User: How can a small helical protein grip a surface where exposed hydrophobic side chains lie among acidic ones? The site is on the helices of a MazG-like nucleotide pyrophosphohydrolase.

Target sequence: MIEIRTSPTADTRTCDYKSVTKQQLLDSSVQHIADVWRGLAFFQHEIGEAATRHDEDKLTDIDGFHADFVTGFEQTGWWDRHRQLNRHHLGQADGIPEDVNLVDVLDMVADIVMAGMGRSGDVYPLELMPGLLERALKNTVELLKHQVVVLPPEEK

Starting minibinder: SESAEELQAEIKRLVREAKRAFRAGDWDAFYAAMAEVKEAQRRLLATKGVTDEEFDRFAEFLGLN

Folding the sequences together gives this model.
């Protein structure tokens, strides 16, 4: 949860610059910078969580993975479940979570860059469904918005 | 005489250790935990008749090495 406070200079485009002291403007600017840093720290945390969940089922369900592997992924449905558990399979419509966000997109980018360069020295081709990035952006706005609580200015 | 159930529990514990090491930026501990995961996976699949050679091909093919 990220608590932020309203400020008379929160939107410098509409503030009355003739009535605002240099110190008031500086204090509001420092507050805004700190608020943005906390928002970015939230995304840093979300990226770390995505990392620890990436392909975790390959580690913890190795016998299920192997059983489906030896059948060419045609008989046990492990691969389909794997794509539903792992949010980075964005190349096909049936792998895209309804609440897909930009962290999921970064997860996919890390996957295709690291796998492609590790295997052949080249990045795997990337094709995205039309509108995926716009949808991910809107969902990412909501993800951060849900972490924010706006409080009135602190009283002395 | 390690059971598959015991090995599955051990794998989950070691994965939790690997996650903790990753979050702390402790790469030595991370790679040590991942090496133990791989060994426990080998033993688990051996209980199901998978030979060491088959396991190594599977792990190498799918990037588990």

Reply: It has to cover the nonpolar patches while leaving the carboxylates either water or a polar partner. All structures and binding effects discussed here are computed, not measured. Each candidate is compared with the baseline, the best design so far, and its substitutions carry forward only if it ranks better.

User: What do F22N, R23D, Q41N and L44Q do together?

Reply: In binder helix 1, Phe22 rests on target Ala51 and Thr52, and Arg23 pairs with target Glu49. In helix 2, Gln41 hydrogen-bonds to the target's Leu59 backbone and touches its Ile62, while Leu44 meets its Asp63. Computed binding goes down sharply, with no reliable placement of the binder. Lost nonpolar surface and an acid facing Glu49 could both contribute.

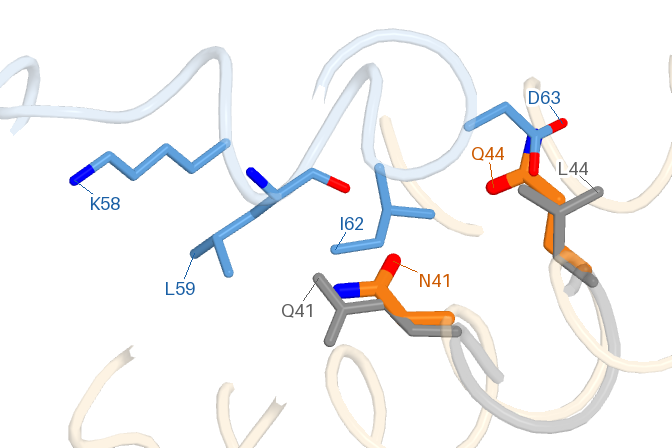
Q41N and L44Q are shown with old side chains in gray, new ones in orange, and target Lys58, Leu59, Ile62 and Asp63 in blue. Each close-up shows one of several predicted models, with close polar atoms joined by dashes; a bond that most other predictions lack is treated as absent in the text.

User: What about L45K?

Reply: Leu45, in binder helix 2, lies against target Asp63 and His66. This candidate ranks worse. Its binding geometry is uncertain, but leucine's branched nonpolar shape may matter more here than a charge near Asp63.

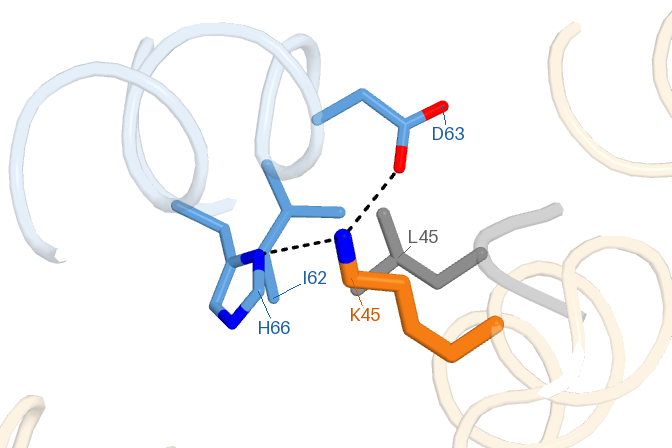
L45K is shown beside target Ile62, Asp63 and His66.

User: And V37E?

Reply: Val37, also in binder helix 2, only grazes target Leu59. The substitution is predicted to diminish binding greatly. No dependable pose emerges; a carboxylate beside leucine would probably lose water without gaining a partner.

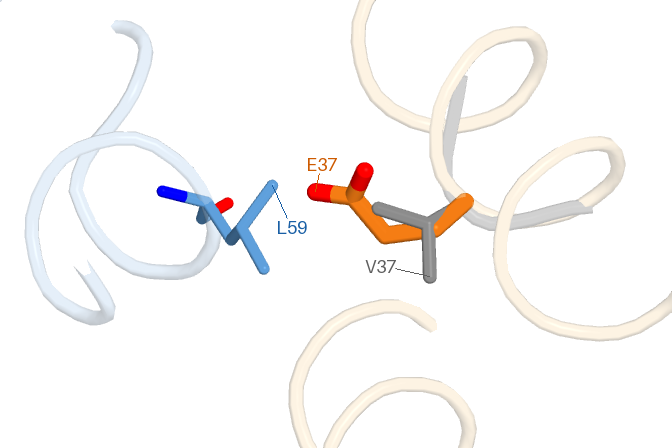
V37E is overlaid on the baseline's pose near target Leu59.

User: How does K19H fare?

Reply: Lys19 in binder helix 1 lies along target Thr52 and forms a salt bridge with target Glu56. The candidate is expected to be a weaker binder. Its contacts are unresolved, though a shorter, mostly neutral histidine is unlikely to preserve that bridge.

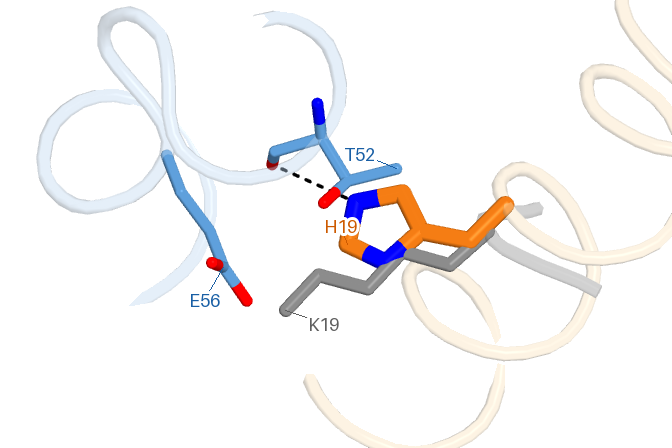
K19H appears with target Thr52 and Glu56.

User: What happens with L62S?

Reply: Leu62 in binder helix 3 touches target Phe65 and Phe69. Computed binding goes up, making this the baseline. Ser62 keeps only the Phe65 contact, while binder Leu44 gains target Ile62 and binder Leu45 leaves target Asp63. The smaller side chain may let the helices settle differently.

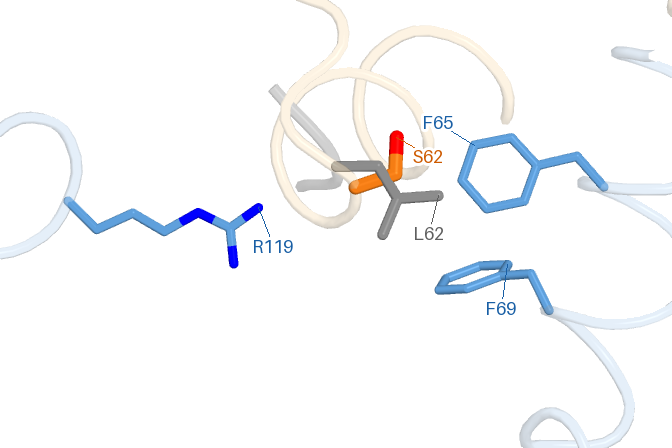
L62S is shown near target Phe65, Phe69 and Arg119.

User: What is the effect of I11F?

Reply: Ile11 in binder helix 1 makes only glancing contact with target Leu59, Thr60 and Ile62. This candidate ranks far worse, and the binder cannot be placed with confidence. The larger, rigid ring may not fit the space that isoleucine occupies, pushing the helix away from the target.

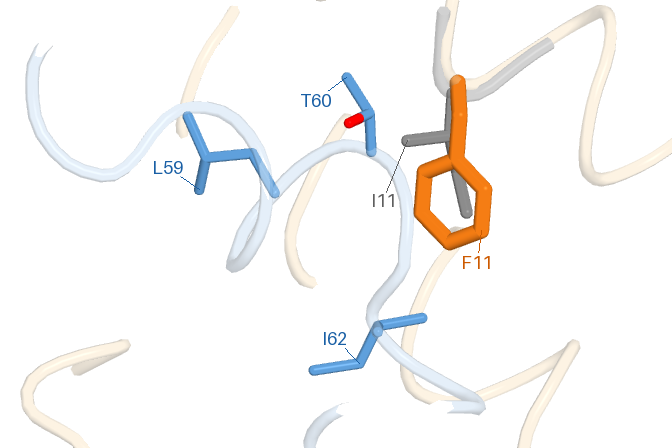
I11F is shown beside target Leu59, Thr60 and Ile62.

User: What about K48R with S62L?

Reply: Lys48 in binder helix 2 forms a salt bridge with target Asp63, and binder Ser62 touches target Phe65. The pair ranks worse. Both interactions survive, but binder Gln8 loses a hydrogen bond to the target's Thr60 backbone. Restoring leucine plausibly undoes the gain from L62S, so arginine's own effect is unclear.

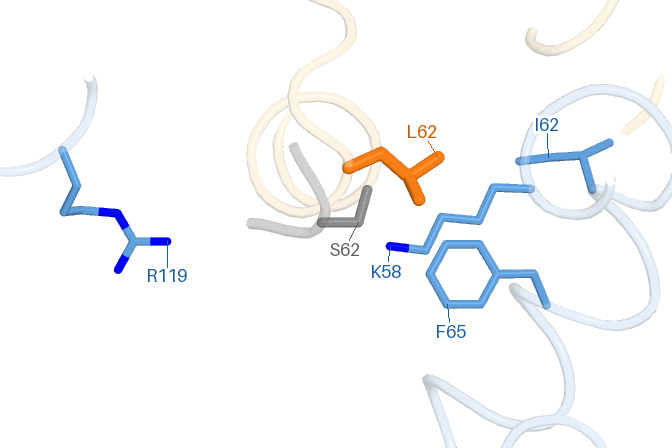
S62L appears among target Lys58, Ile62, Phe65 and Arg119.

User: And K12A, F22I, L45V and S62A together?

Reply: Binder Lys12, in helix 1, touches target Thr60. Binder Phe22 covers target Ala51 and Thr52, Leu45 meets target Ile62 and His66, and Ser62 meets target Phe65. Computed binding goes far down. Ala12 loses its contact, Ile22 merely brushes Thr52, and Val45 loses His66, although Ala62 keeps Phe65. Trimming several side chains probably leaves the interface too loosely filled.

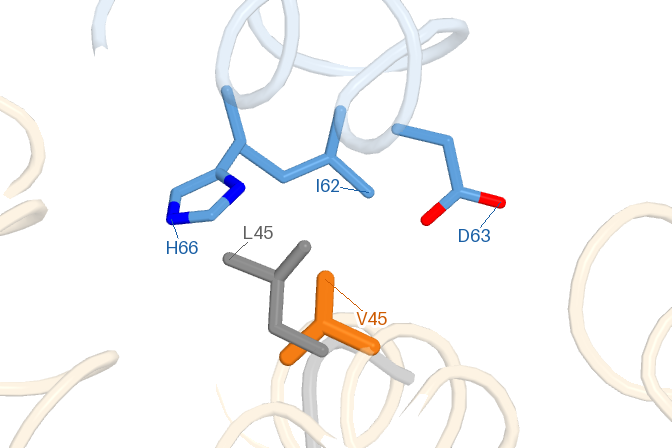
L45V is shown beside target Ile62, Asp63 and His66.

User: What does K19Y do?

Reply: It replaces the binder lysine that contacts target Thr52 and pairs with target Glu56, and it is predicted to diminish binding. Tyrosine touches both and hydrogen-bonds to the Thr52 backbone, but the salt bridge is gone. Taken with histidine, this suggests that the positive charge matters.

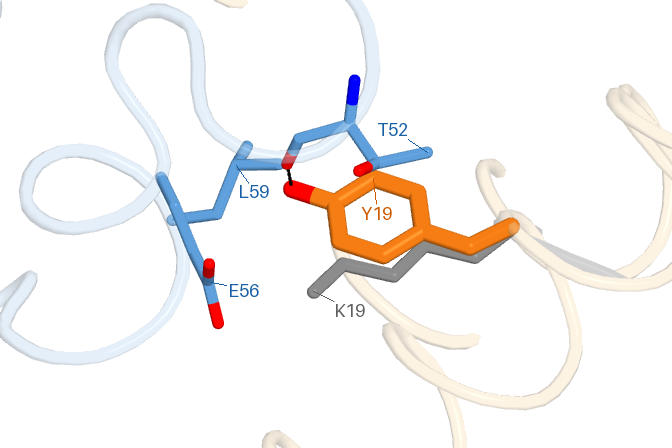
K19Y appears with target Thr52, Glu56 and Leu59.

User: How about F22R, R23Y, Q41M and E60L?

Reply: Binder Phe22 sits on target Ala51 and Thr52, Arg23 bonds to target Glu49 and Thr52, and Gln41 to the target's Leu59 backbone. Glu60, in binder helix 3, skims target Arg119. The candidate ranks far worse and has no trustworthy pose. Giving up ring packing, a salt bridge and a hydrogen bond at once is a likely cause.

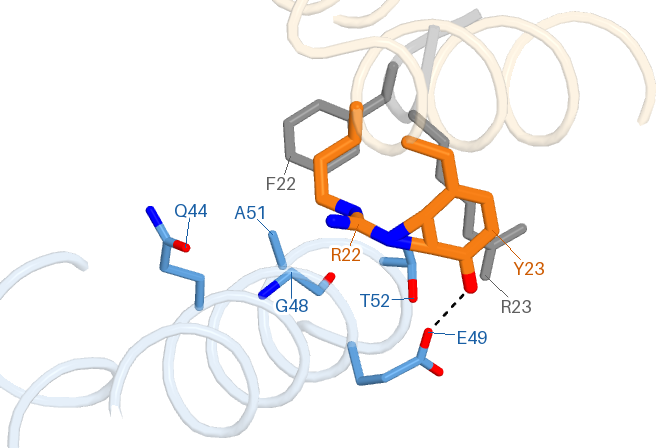
F22R and R23Y are shown near target Gly48, Glu49, Ala51 and Thr52.

User: What about E17V with F61K?

Reply: Glu17 in binder helix 1 has no lasting target contact. Phe61 in helix 3 leans on target Phe69, and its backbone hydrogen-bonds to target Arg119. The pair is predicted to boost binding and joins the baseline. Lys61 keeps Phe69 without the Arg119 bond, and binder Ser62 now reaches Phe69 too. Lysine's methylenes may cover the ring while its charge stays in water, but Val17 could also contribute.

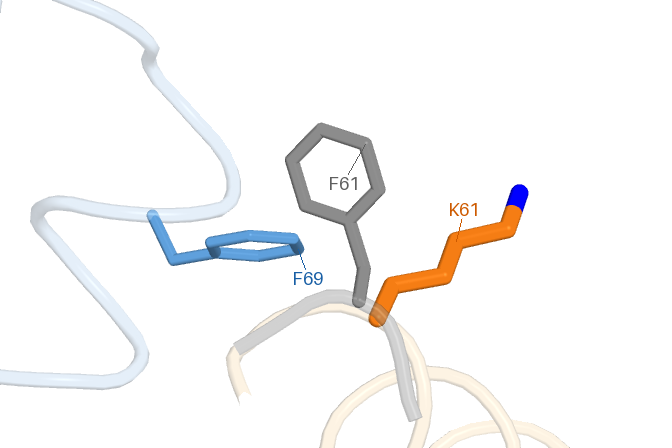
F61K is shown against target Phe69.

User: And V15W, K19L, F22W and L64I?

Reply: In binder helix 1, Val15 sits on target Leu59 and Thr60, Lys19 pairs with target Glu56, and Phe22 covers target Gly48, Ala51 and Thr52. The binder's loop residue Leu64 touches target Ile62. A much weaker binder is expected, and its placement is unresolved. Two tryptophans may crowd the interface just as the salt bridge disappears.

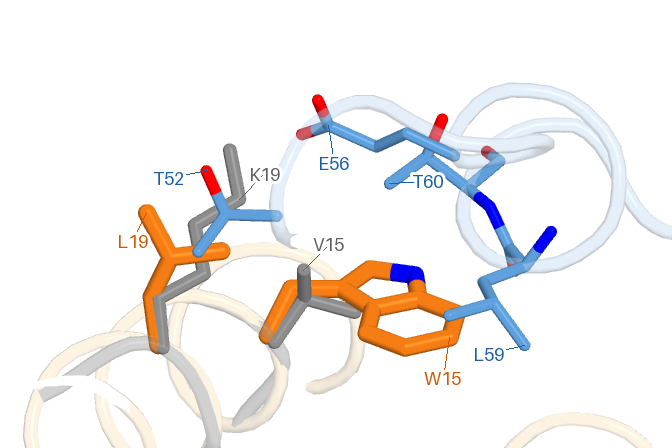
V15W and K19L are overlaid on the baseline's pose beside target Thr52, Glu56, Leu59 and Thr60.

User: What do V37T and L44R do?

Reply: Binder Val37 lightly touches target Leu59, and binder Leu44 rests on target Ile62. Computed binding goes down. Arg44 keeps Ile62 and adds a salt bridge to target Asp63, but Thr37 makes no stable contact and binder Lys12 loses target Thr60. As with glutamate, polarity at position 37 may be unwelcome.

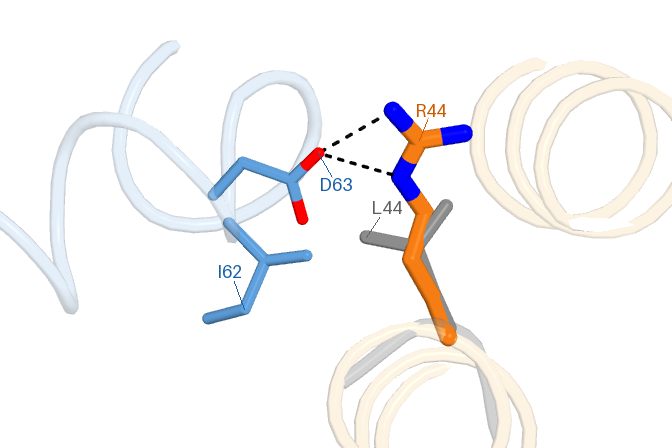
L44R appears with target Ile62 and Asp63.

User: And L44R with A59M?

Reply: Binder Leu44 again starts on target Ile62, while Ala59 in helix 3 has no regular target partner. This candidate ranks much worse. Arg44 bridges to target Asp63 but leaves Ile62, which Met59 just reaches. Methionine's bulk may disturb the fit, though these contacts hardly explain so large a drop.

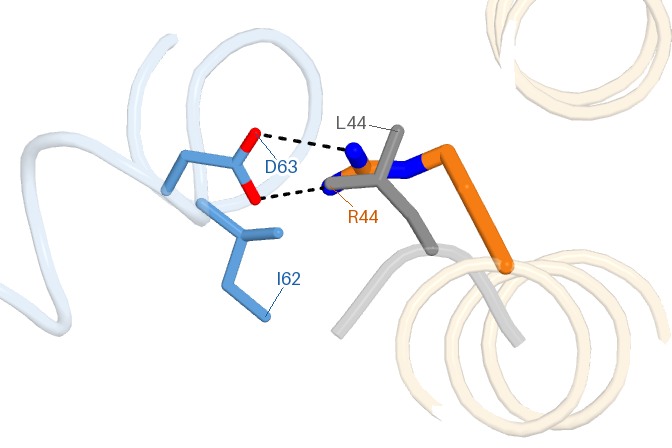
L44R is shown beside target Ile62 and Asp63.

User: What about Q8D, R16E, R20E and L44R?

Reply: In binder helix 1, Gln8 hydrogen-bonds to the target's Thr60 backbone, while Arg16 and Arg20 have no persistent target contacts. Binder Leu44 touches target Ile62. The candidate ranks better, so all four enter the baseline. Arg44 both touches Ile62 and pairs with target Asp63, and binder Lys48 gains hydrogen bonds to the Asp63 backbone and target His66. These may outweigh Asp8 losing its contact and Glu16 approaching the like-charged target Glu56; Glu20 stays unengaged. Since Arg44 also occurs in candidates that rank worse, the credit belongs to the combination.

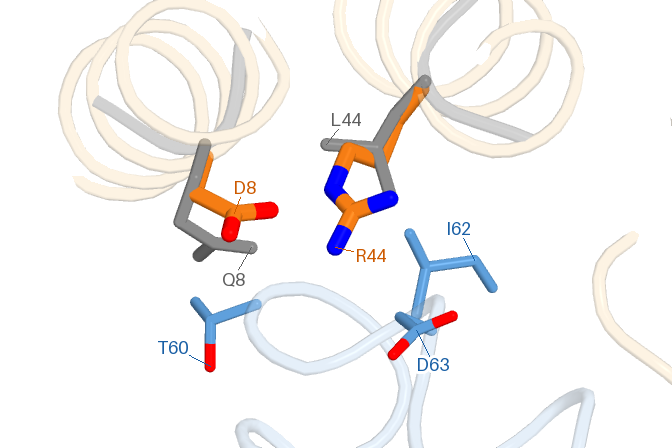
L44R and Q8D appear near target Thr60, Ile62 and Asp63.

User: How do F58N and G63P fare?

Reply: Phe58 in binder helix 3 nestles among target Ile62, Phe65, His66 and Phe69, and the loop's Gly63 grazes target Arg119. The pair is predicted to diminish binding severely. Asn58 retains only Phe69, and although Pro63 reaches Phe65, binder Ser62 loses both rings. Removing the aromatic anchor is a likely cause, but proline may also distort the loop.

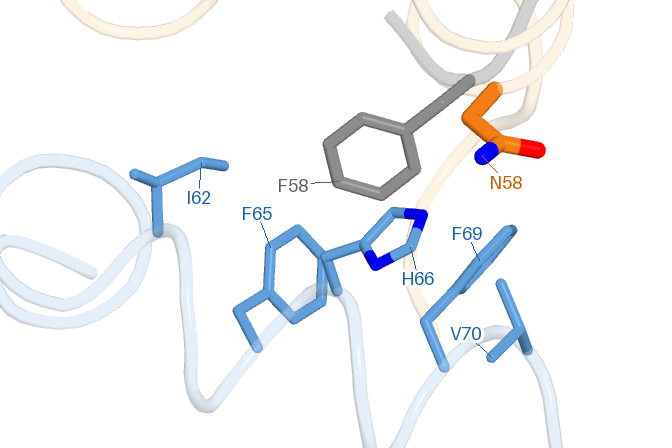
F58N is shown among target Ile62, Phe65, His66, Phe69 and Val70.

User: And E16K with Q41E?

Reply: Binder Glu16 lies near target Glu56, and binder Gln41 hydrogen-bonds to the target's Leu59 backbone while touching its Ile62. Computed binding goes down steeply. Lys16 removes the repulsion but finds no partner, and Glu41 touches Leu59 and Ile62 without the hydrogen bond. Charged glutamate cannot donate to a backbone carbonyl, and burying it is probably costly.

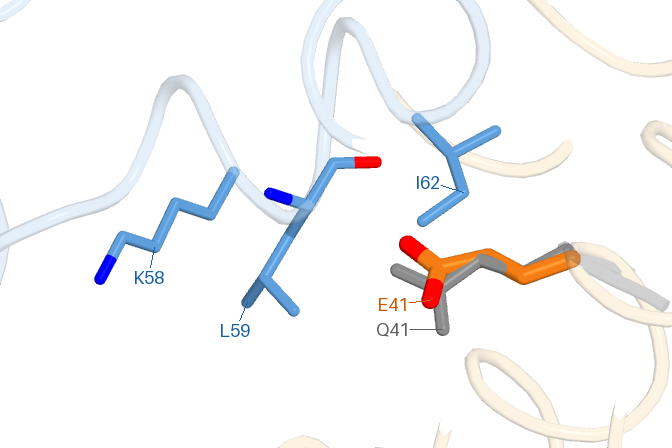
Q41E appears with target Lys58, Leu59 and Ile62.

User: Which design ranks best overall?

Reply: The one carrying Q8D, R16E, E17V, R20E, L44R, F61K and L62S. It ranks far better than the start, and its interface is predicted with confidence.

Final sequence: SESAEELDAEIKRLVEVAKEAFRAGDWDAFYAAMAEVKEAQRRRLATKGVTDEEFDRFAEKSGLN

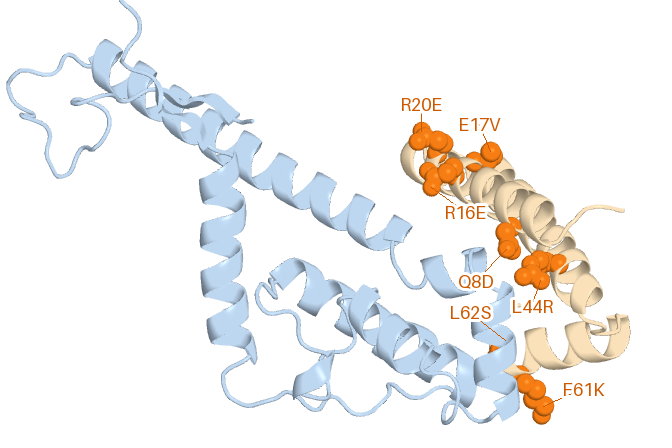
The whole complex shows the target in pale blue and the binder in pale orange, with side chains that differ from the start as orange spheres.

User: What does this target want from a binder?

Reply: The predictions favor nonpolar packing bordered by positive charges. On the binder, that means Phe58 in the target's patch of Ile62, Phe65, His66 and Phe69, Phe22 over target Ala51 and Thr52, Leu45 against target Ile62 and His66, and Val15, Met34 and Val37 near target Leu59. Position 41 favors a neutral donor for the Leu59 backbone. Binder Lys19 and Arg23 meet target Glu56 and Glu49, while Lys48 and, in a suitable combination, Arg44 meet target Asp63. Beside the target's aromatic rings, serine suits binder position 62 and lysine is accepted at 61.

The predictions disfavor a bulky ring at binder position 11, an acid at 37, a neutral residue at 19 and lysine at 45. Less certainly, because the substitutions come in groups, they also argue against an acid at 41, shrinking the side chains at 22, 45 and 58, or adding bulk at 15 and 59.